# Tuning an antibody Fv against an archaeal RelE/StbE toxin

Target, an archaeal type II toxin-antitoxin mRNA interferase of the RelE/StbE family: MKYKIKTTKPFEKDFKNSNKNIREIAINKIEKLRNNPHSFKRLHGSLKGKYSLRVGEYRIVYAIDDDKKEVILYCLSHRKKVYERV

Starting Fv: VH: EVKLVESGGGLVQPGGSLRLSCATSGFTLKNYHMAWVRQPPGKALEWLAFISNSGNVVTTDYSASVKGRFTISRDNSQSILYLQMNTLRAEDSATYYCARLDKKVGSYAYWGQGTLVTVSA VL: QVLMTQTPLSLPVSLGDQASISCRSSQSLLDDDDINVLEWYLQKPGQSPKLLIYKASNRFSGVPDRFSGSGSGTDFTLKISRVEAEDLGVYYCFQEYKHEETFGGGTKLEIK

Folding the sequences together gives this model.
């Protein structure tokens, strides 16, 4: 029913380096992934199979493992730089 | 040089199974998104399945026409992409292509020559 | 499911003519970052498909500048300014933005 949130080292670095306002918004938005991770934007191209969660001008890129009921957070990146991190 | 070569096509009866292979060379398969696309004789291309690179999570997706019957997979050590096709129907008769996504543009820039599958009683 | 409708189904031309091929999607292909996630492919007789255009208007490497893509949202156009013999074949538009990636029905470019 609920999904577990898993992080990656790149995401943790991005989160640590973001300002306090972005971190607070991100925490609130990430909680929504526990119940309904499929409802947000699907990514295309080099990020196919991943999803995007909007945090102001930033995006959290994530994947869903339905078998394990896990959401894997890959990065927290400015919207214009999301595809540059491929 | 990127190269994709499909094999494993042939004649099969309705209800049967077949596994297609796509031998890859010139790149490291685990780092790339791959797809299967088919084309019935004289008809349009139809996307079937997608498999992501081998990051933390491998994701797959399927067209409604094959979901539950076809399985995309790969063996990164052998550099082979697979399509397992079960419960085959006459409408599955087509040329089957594998395709690799180009990392920079994010589109299927590399294709094999295709392998023909004929499902006939 | 996104329906991709191409017109015309067949486009007879003389060499040197301008050709124009239309693709209409049942849903907008413009993403939140103003990118149109629409591609064009050419399949020459007896060959595998080849990528021509990505993100609606960008030519893939090696594609001649006589090919141009345009449009946004639901309406897209591929133009060939001066048709050459190597341009003959079937053109497909393709979307991979929405769930279940879909091709258009194809437009056959052929000699009158």
């Amino acid at each position: 029913m609920k999904y577990k949130i898993k992080t990656t080292k790149p995401f943790e670095k991005d989160f640590k380096n973001s300002n306090k306002n972005i971190r607070e918004i991100a925490i609130n938005k990430i909680e929504k992934l526990r119940n309904n991770p499929h409802s947000f934007k699907r990514l295309h191209g080099s990020l196919k199979g991943k999803y995007s969660l909007r945090v102001g001008e930033y995006r959290i890129v994530y994947a869903i493992d339905d078998d394990k009921k896990e959401v894997i957070l890959y990065c927290l990146s400015h919207r214009k730089k999301v595809y540059e991190r491929v | 040089e990127v190269k994709l070569v499909e094999s494993g096509g042939g004649l099969v009866q309705p209800g049967g199974s077949l596994r297609l292979s796509c031998a890859t060379s010139g790149f490291t398969l685990k780092n790339y998104h791959m797809a299967w696309v088919r084309q019935p004789p004289g008809k349009a291309l139809e996307w079937l399945a997608f498999i992501s690179n081998s990051g933390n999570v491998v994701t797959t997706d399927y067209s409604a026409s094959v979901k539950g019957r076809f399985t995309i997979s790969r063996d990164n050590s052998q550099s082979i992409l697979y399509l397992q096709m079960n419960t085959l129907r006459a409408e599955d008769s087509a040329t089957y292509y594998c395709a690799r996504l180009d990392k920079k543009v994010g589109s299927y820039a590399y294709w094999g020559q295709g392998t023909l599958v004929t499902v006939s009683a | 499911q996104v329906l991709m409708t191409q017109t015309p189904l067949s486009l007879p031309v003389s060499l040197g003519d301008q050709a124009s091929i239309s693709c209409r999607s049942s849903q907008s292909l413009l993403d939140d970052d103003d990118i149109n996630v629409l591609e064009w492919y050419l399949q020459k007789p007896g060959q595998s498909p080849k990528l021509l255009i990505y993100k609606a208007s960008n030519r893939f490497s090696g594609v001649p500048d006589r090919f141009s893509g345009s449009g946004s949202g639901t309406d897209f156009t591929l133009k060939i300014s001066r048709v050459e013999a190597e341009d003959l074949g079937v053109y497909y538009c393709f979307q991979e933005y929405k769930h279940e990636e879909t091709f258009g029905g194809g437009t056959k470019l052929e000699i009158k």

The site centers on the target's Lys41–Lys50 loop, flanked by strand residues such as Arg59, Ile72 and Tyr74 and by helical Arg79. It is rich in positive charge. Binder residues are labeled heavy or light and numbered sequentially along each chain; unlabeled contact partners belong to the target.

Nothing here rests on experiment: the structures and binding outcomes are all predictions. Each variant is built on, and compared with, the best design so far, called the reference.

## The strand surface and the basic patch

The heavy Asn56Asp/light His99Glu variant's predicted affinity rises above the starting design's. Heavy 56, in CDR-H2, rests against Tyr74 before and after. Light 99, in CDR-L3, goes from grazing Arg42 to having no stable partner, and heavy Tyr108 loses its hydrogen bond to Lys48. The contacts don't explain the gain, though added negative charge may suit this basic surface. Neither swap can be credited alone, and both enter the reference.

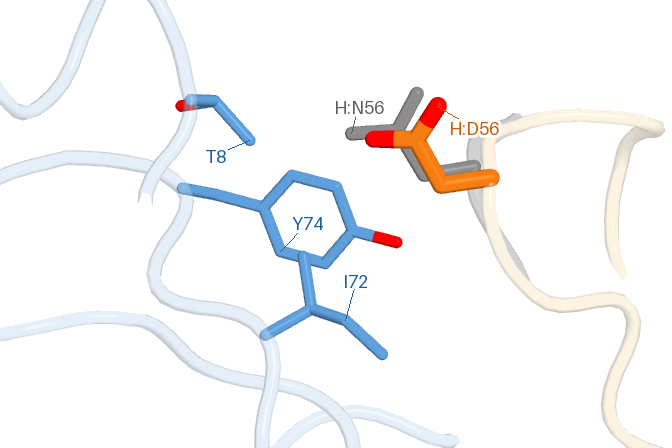
Heavy Asn56Asp near target Ile72 and Tyr74, with the old side chain gray, the new one orange and target residues blue. Throughout, dashed lines are the polar contacts of just the one model drawn; the text follows the consensus of the predictions, so the two can differ.

Next comes heavy Lys103Arg/light Asp32Phe, and predicted binding is severely impaired. In the reference, heavy Lys103 in CDR-H3 only brushes Ser46 and Val86, while light Asp32 in CDR-L1 forms a salt bridge with Lys41. The variant has no reliable modelled pose. Replacing a paired carboxylate with an aromatic ring is the likelier culprit, but the swaps come together.

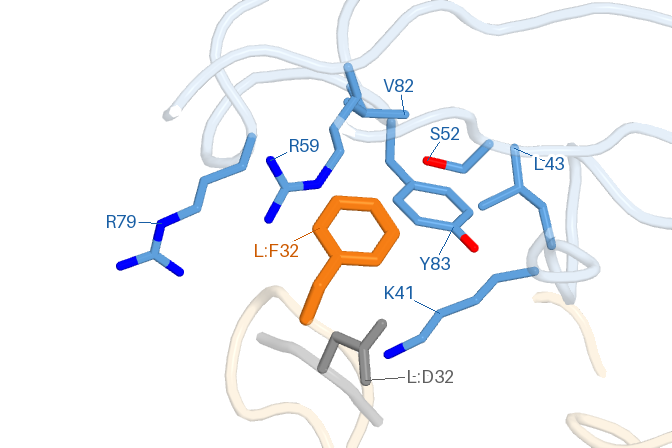
Light Asp32Phe with target residues including Lys41, Arg59, Arg79 and Tyr83.

For light Asp32Asn alone, the prediction is weaker binding than the reference, again without a trustworthy pose. Asparagine keeps roughly the shape of aspartate but cannot form the Lys41 salt bridge, which suggests that charge matters here.

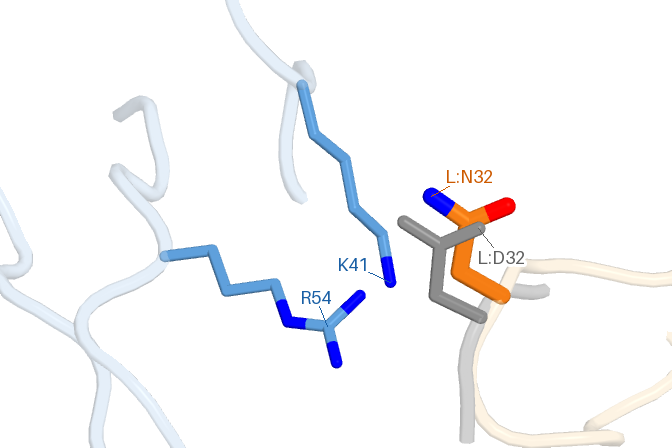
Light Asp32Asn beside target Lys41 and Arg54.

The heavy Val57Asp variant's affinity is expected to sink below the reference. This CDR-H2 valine sits against Ala63 and Asp65, and the variant cannot be placed with confidence. A carboxylate would give up nonpolar contact and could repel Asp65, so even a basic target has places that seem unsuited to acid.

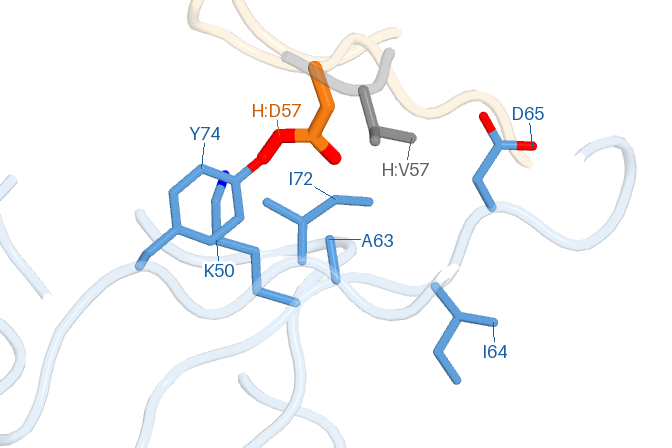
Heavy Val57Asp among target Ala63, Ile64, Asp65, Ile72 and Tyr74.

## CDR-H3 and CDR-H2

Swapping in heavy Lys103Gln has no net effect on computed binding. Lysine skims Ser46 and Val86, and glutamine skims only Ser46. The positive charge appears dispensable, but with nothing gained, the reference keeps lysine.

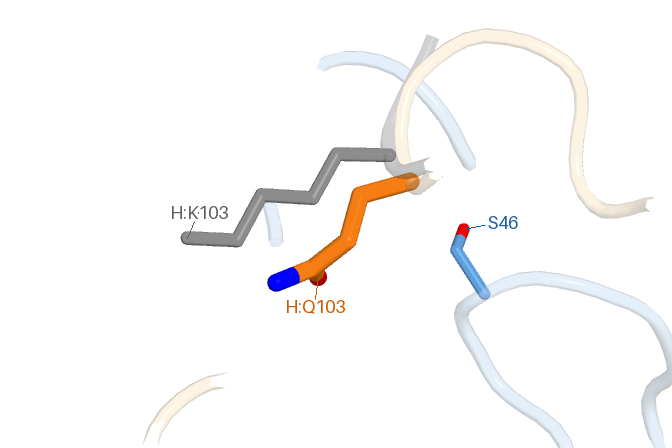
Heavy Lys103Gln next to target Ser46.

With heavy Val57Trp/Gly106Thr, the prediction is much weaker binding, and no dependable pose emerges. In the reference, heavy Val57 lies against Ala63 and Asp65, and heavy Gly106 in CDR-H3 just reaches Gly45 and Ser46. Both swaps add bulk, so crowding at either position is plausible.

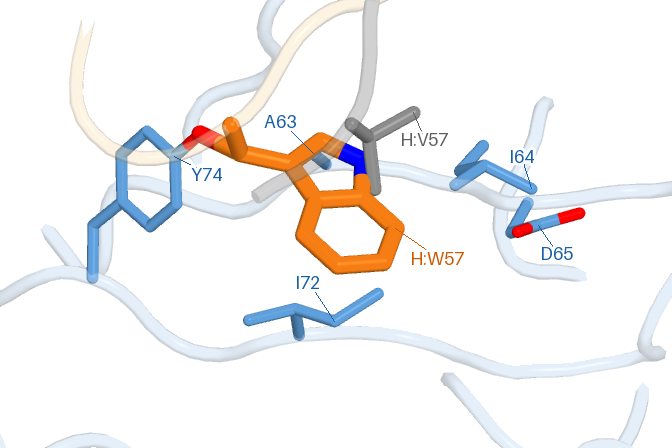
Heavy Val57Trp with target Ala63, Ile64, Asp65, Ile72 and Tyr74.

The heavy Asn53Glu variant's predicted affinity climbs above the reference. Both side chains at this CDR-H2 position make only glancing contact with Lys50, while heavy Asp56 picks up packing against Ile72. Attraction between glutamate and lysine may help even without a steady salt bridge. The swap is carried forward.

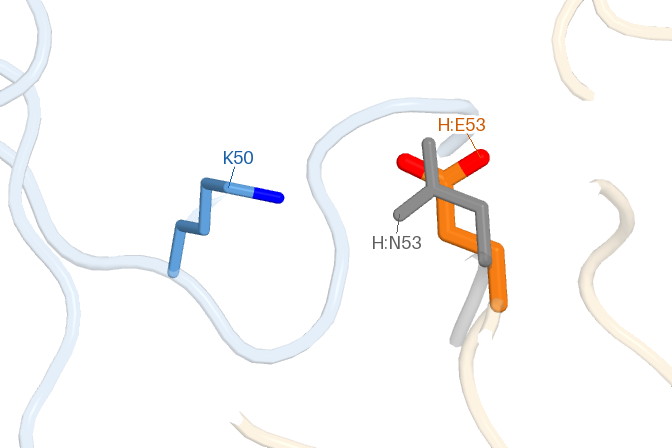
Heavy Asn53Glu near target Lys50.

Changing the binder by heavy Asp56Glu impairs modelled binding. Aspartate packs against Ile72 and hydrogen bonds to Tyr74. Glutamate contacts both, but its hydrogen bond to Tyr74 involves backbone. Heavy Glu53 even gains a salt bridge with Lys50, yet the variant still falls behind. Since the charge is unchanged, the shorter side chain probably offers better geometry.

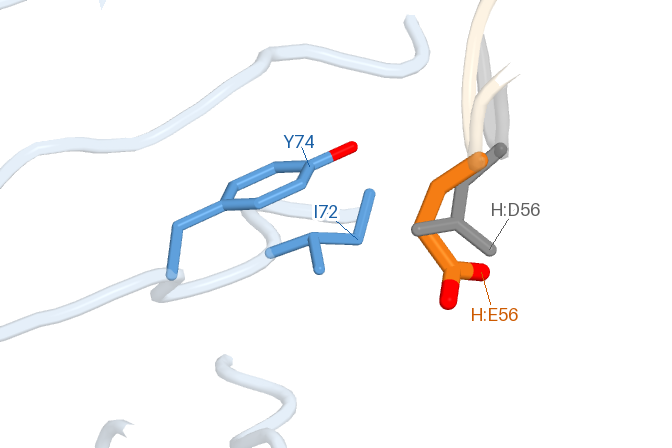
Heavy Asp56Glu against target Ile72 and Tyr74.

## The His44 loop and the Tyr74 contact

For heavy Leu101Trp/light Asp31Leu, computed binding is greatly weakened, with no convincing pose. In the reference, heavy Leu101 in CDR-H3 lies against Gly45, and light Asp31 in CDR-L1 makes a salt bridge with Lys41 and a hydrogen bond to His44. Tryptophan may crowd the target loop, and leucine can make neither polar interaction. Their shares of the loss cannot be separated.

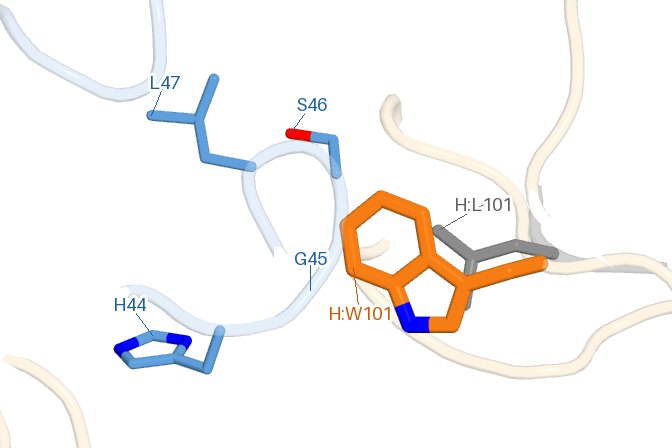
Heavy Leu101Trp, with the variant laid onto the earlier design's pose, beside target His44, Gly45, Ser46 and Leu47.

The heavy Asp56Leu variant's affinity is predicted to drop below the reference. Leucine still rests on Tyr74 but loses both the hydrogen bond to it and the Ile72 contact. Neighboring heavy Val57 trades Ile64 for Ala63 and Ile72. Taken with the glutamate result, this suggests that heavy 56 needs a short polar side chain, despite its largely nonpolar partners.

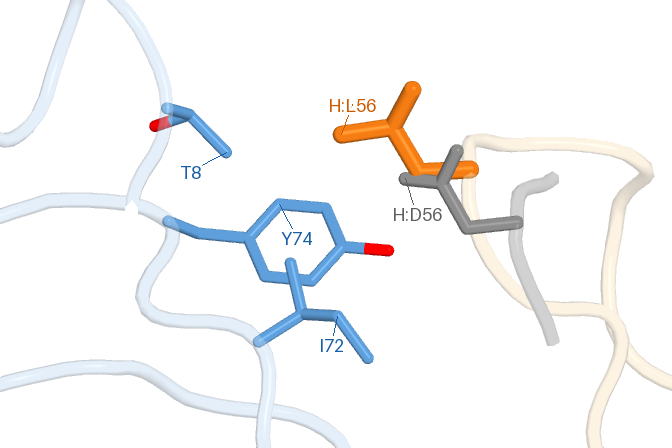
Heavy Asp56Leu near target Thr8, Ile72 and Tyr74.

The single swap light Asp31Asn sharply impairs predicted binding. The hydrogen bond to His44 survives, but the Lys41 salt bridge disappears, as does the one between light Asp33 and Arg59. Hydrogen bonding alone seems insufficient, and the charge may help hold this whole acidic loop in place.

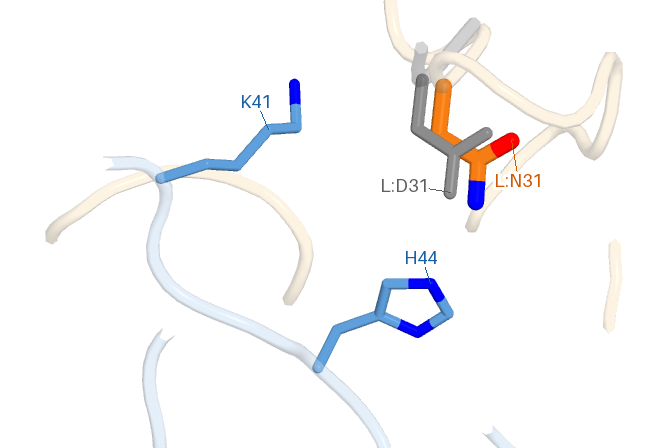
Light Asp31Asn with target Lys41 and His44.

For heavy Gly106Ala, the computed verdict is far weaker binding. Glycine barely reaches Gly45 and Ser46, whereas alanine presses against Gly45. Elsewhere, heavy Val57 gains contact with Ala63 and heavy Asp56 loses Ile72. One methyl group may be enough to shift the Fv, or CDR-H3 may need glycine's backbone freedom. Either would also fit the earlier variant carrying threonine here.

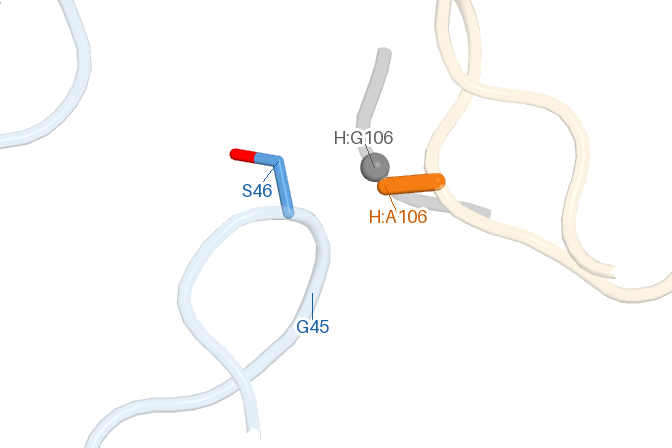
Heavy Gly106Ala facing target Gly45 and Ser46.

## CDR-L3 and CDR-H1

The light Glu96Ser variant's predicted affinity rises far above the reference. This CDR-L3 glutamate packs against His44 and hydrogen bonds to the Gly45 backbone, while serine merely brushes His44. The new contacts appear elsewhere: heavy Asp61, in the framework, packs against Lys48 and forms a salt bridge with it, and heavy Lys103 gains a backbone hydrogen bond to Ser46. A smaller side chain probably lets the target loop settle better between the chains. This variant becomes the reference.

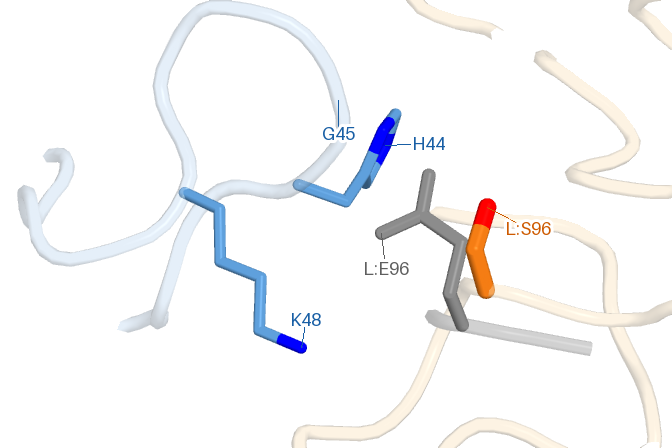
Light Glu96Ser with target His44, Gly45 and Lys48.

Introducing heavy Leu29Phe leaves modelled binding about level. Neither side chain at this CDR-H1 position makes lasting contact with the target, which fits the lack of effect. Leucine stays.

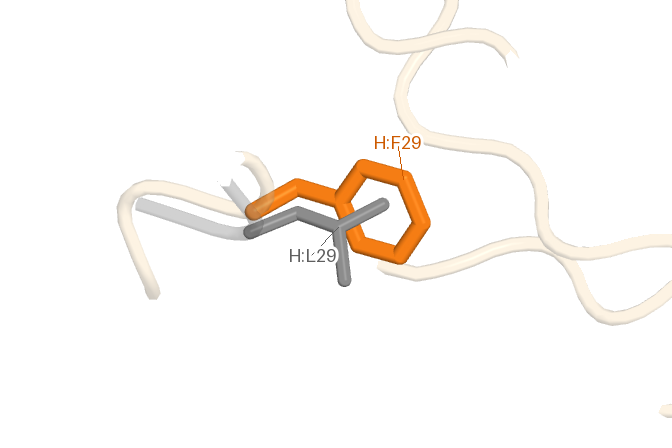
Heavy Leu29Phe, with no target residue close enough to be drawn.

With light Ser96Asn, predicted binding is weakened relative to the reference. Serine grazes His44, and asparagine grazes both His44 and Gly45 without forming a firm interaction. Serine therefore beats both an acidic and a neutral larger residue, which points to size as the likely constraint.

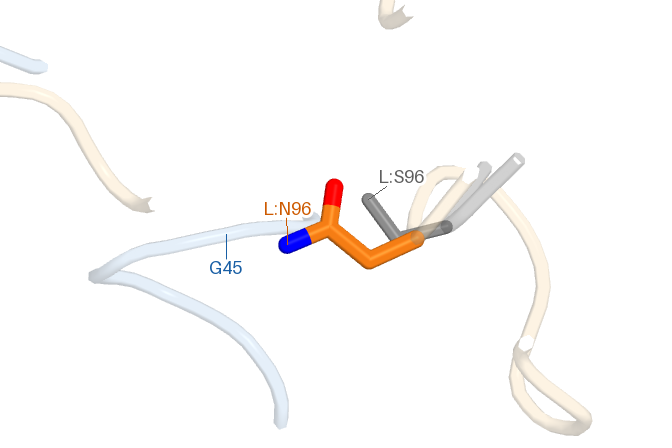
Light Ser96Asn next to target Gly45.

## What this target wants

The best design overall carries heavy Asn53Glu/Asn56Asp and light Glu96Ser/His99Glu. Its predicted binding is far better than the starting Fv's, and its interface is modelled with confidence.

Final Fv: VH: EVKLVESGGGLVQPGGSLRLSCATSGFTLKNYHMAWVRQPPGKALEWLAFISESGDVVTTDYSASVKGRFTISRDNSQSILYLQMNTLRAEDSATYYCARLDKKVGSYAYWGQGTLVTVSA VL: QVLMTQTPLSLPVSLGDQASISCRSSQSLLDDDDINVLEWYLQKPGQSPKLLIYKASNRFSGVPDRFSGSGSGTDFTLKISRVEAEDLGVYYCFQSYKEEETFGGGTKLEIK

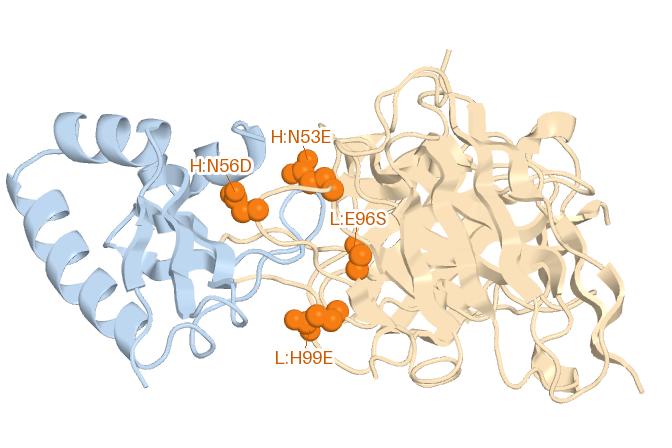
The whole final complex, with the target pale blue, the binder pale orange and side chains that differ from the start as orange spheres.

The predictions favor acidic side chains facing the target's lysines and arginines. Keep light Asp31 and Asp32, since neutralizing either costs predicted affinity, although in the final model they touch His44 and Lys41 without salt bridges. That model pairs light Asp33 with Arg59 and Arg79, light Asp34 with Arg79, light Glu99 with Arg42, and both light Glu101 and heavy Asp61 with Lys48. None of those five positions is tested alone.

In CDR-H2, the predictions favor glutamate at heavy 53 near Lys50, a short aspartate at heavy 56 against Ile72 and Tyr74, and valine over aspartate at heavy 57 beside Asp65.

Around His44, Gly45 and Ser46, they favor leaving room, with serine at light 96 and glycine at heavy 106. Heavy His33 and Leu101 and light Val37 and Tyr97 supply the packing there. The changes to avoid are extra bulk against that loop, loss of negative charge in CDR-L1, and an acid facing Asp65.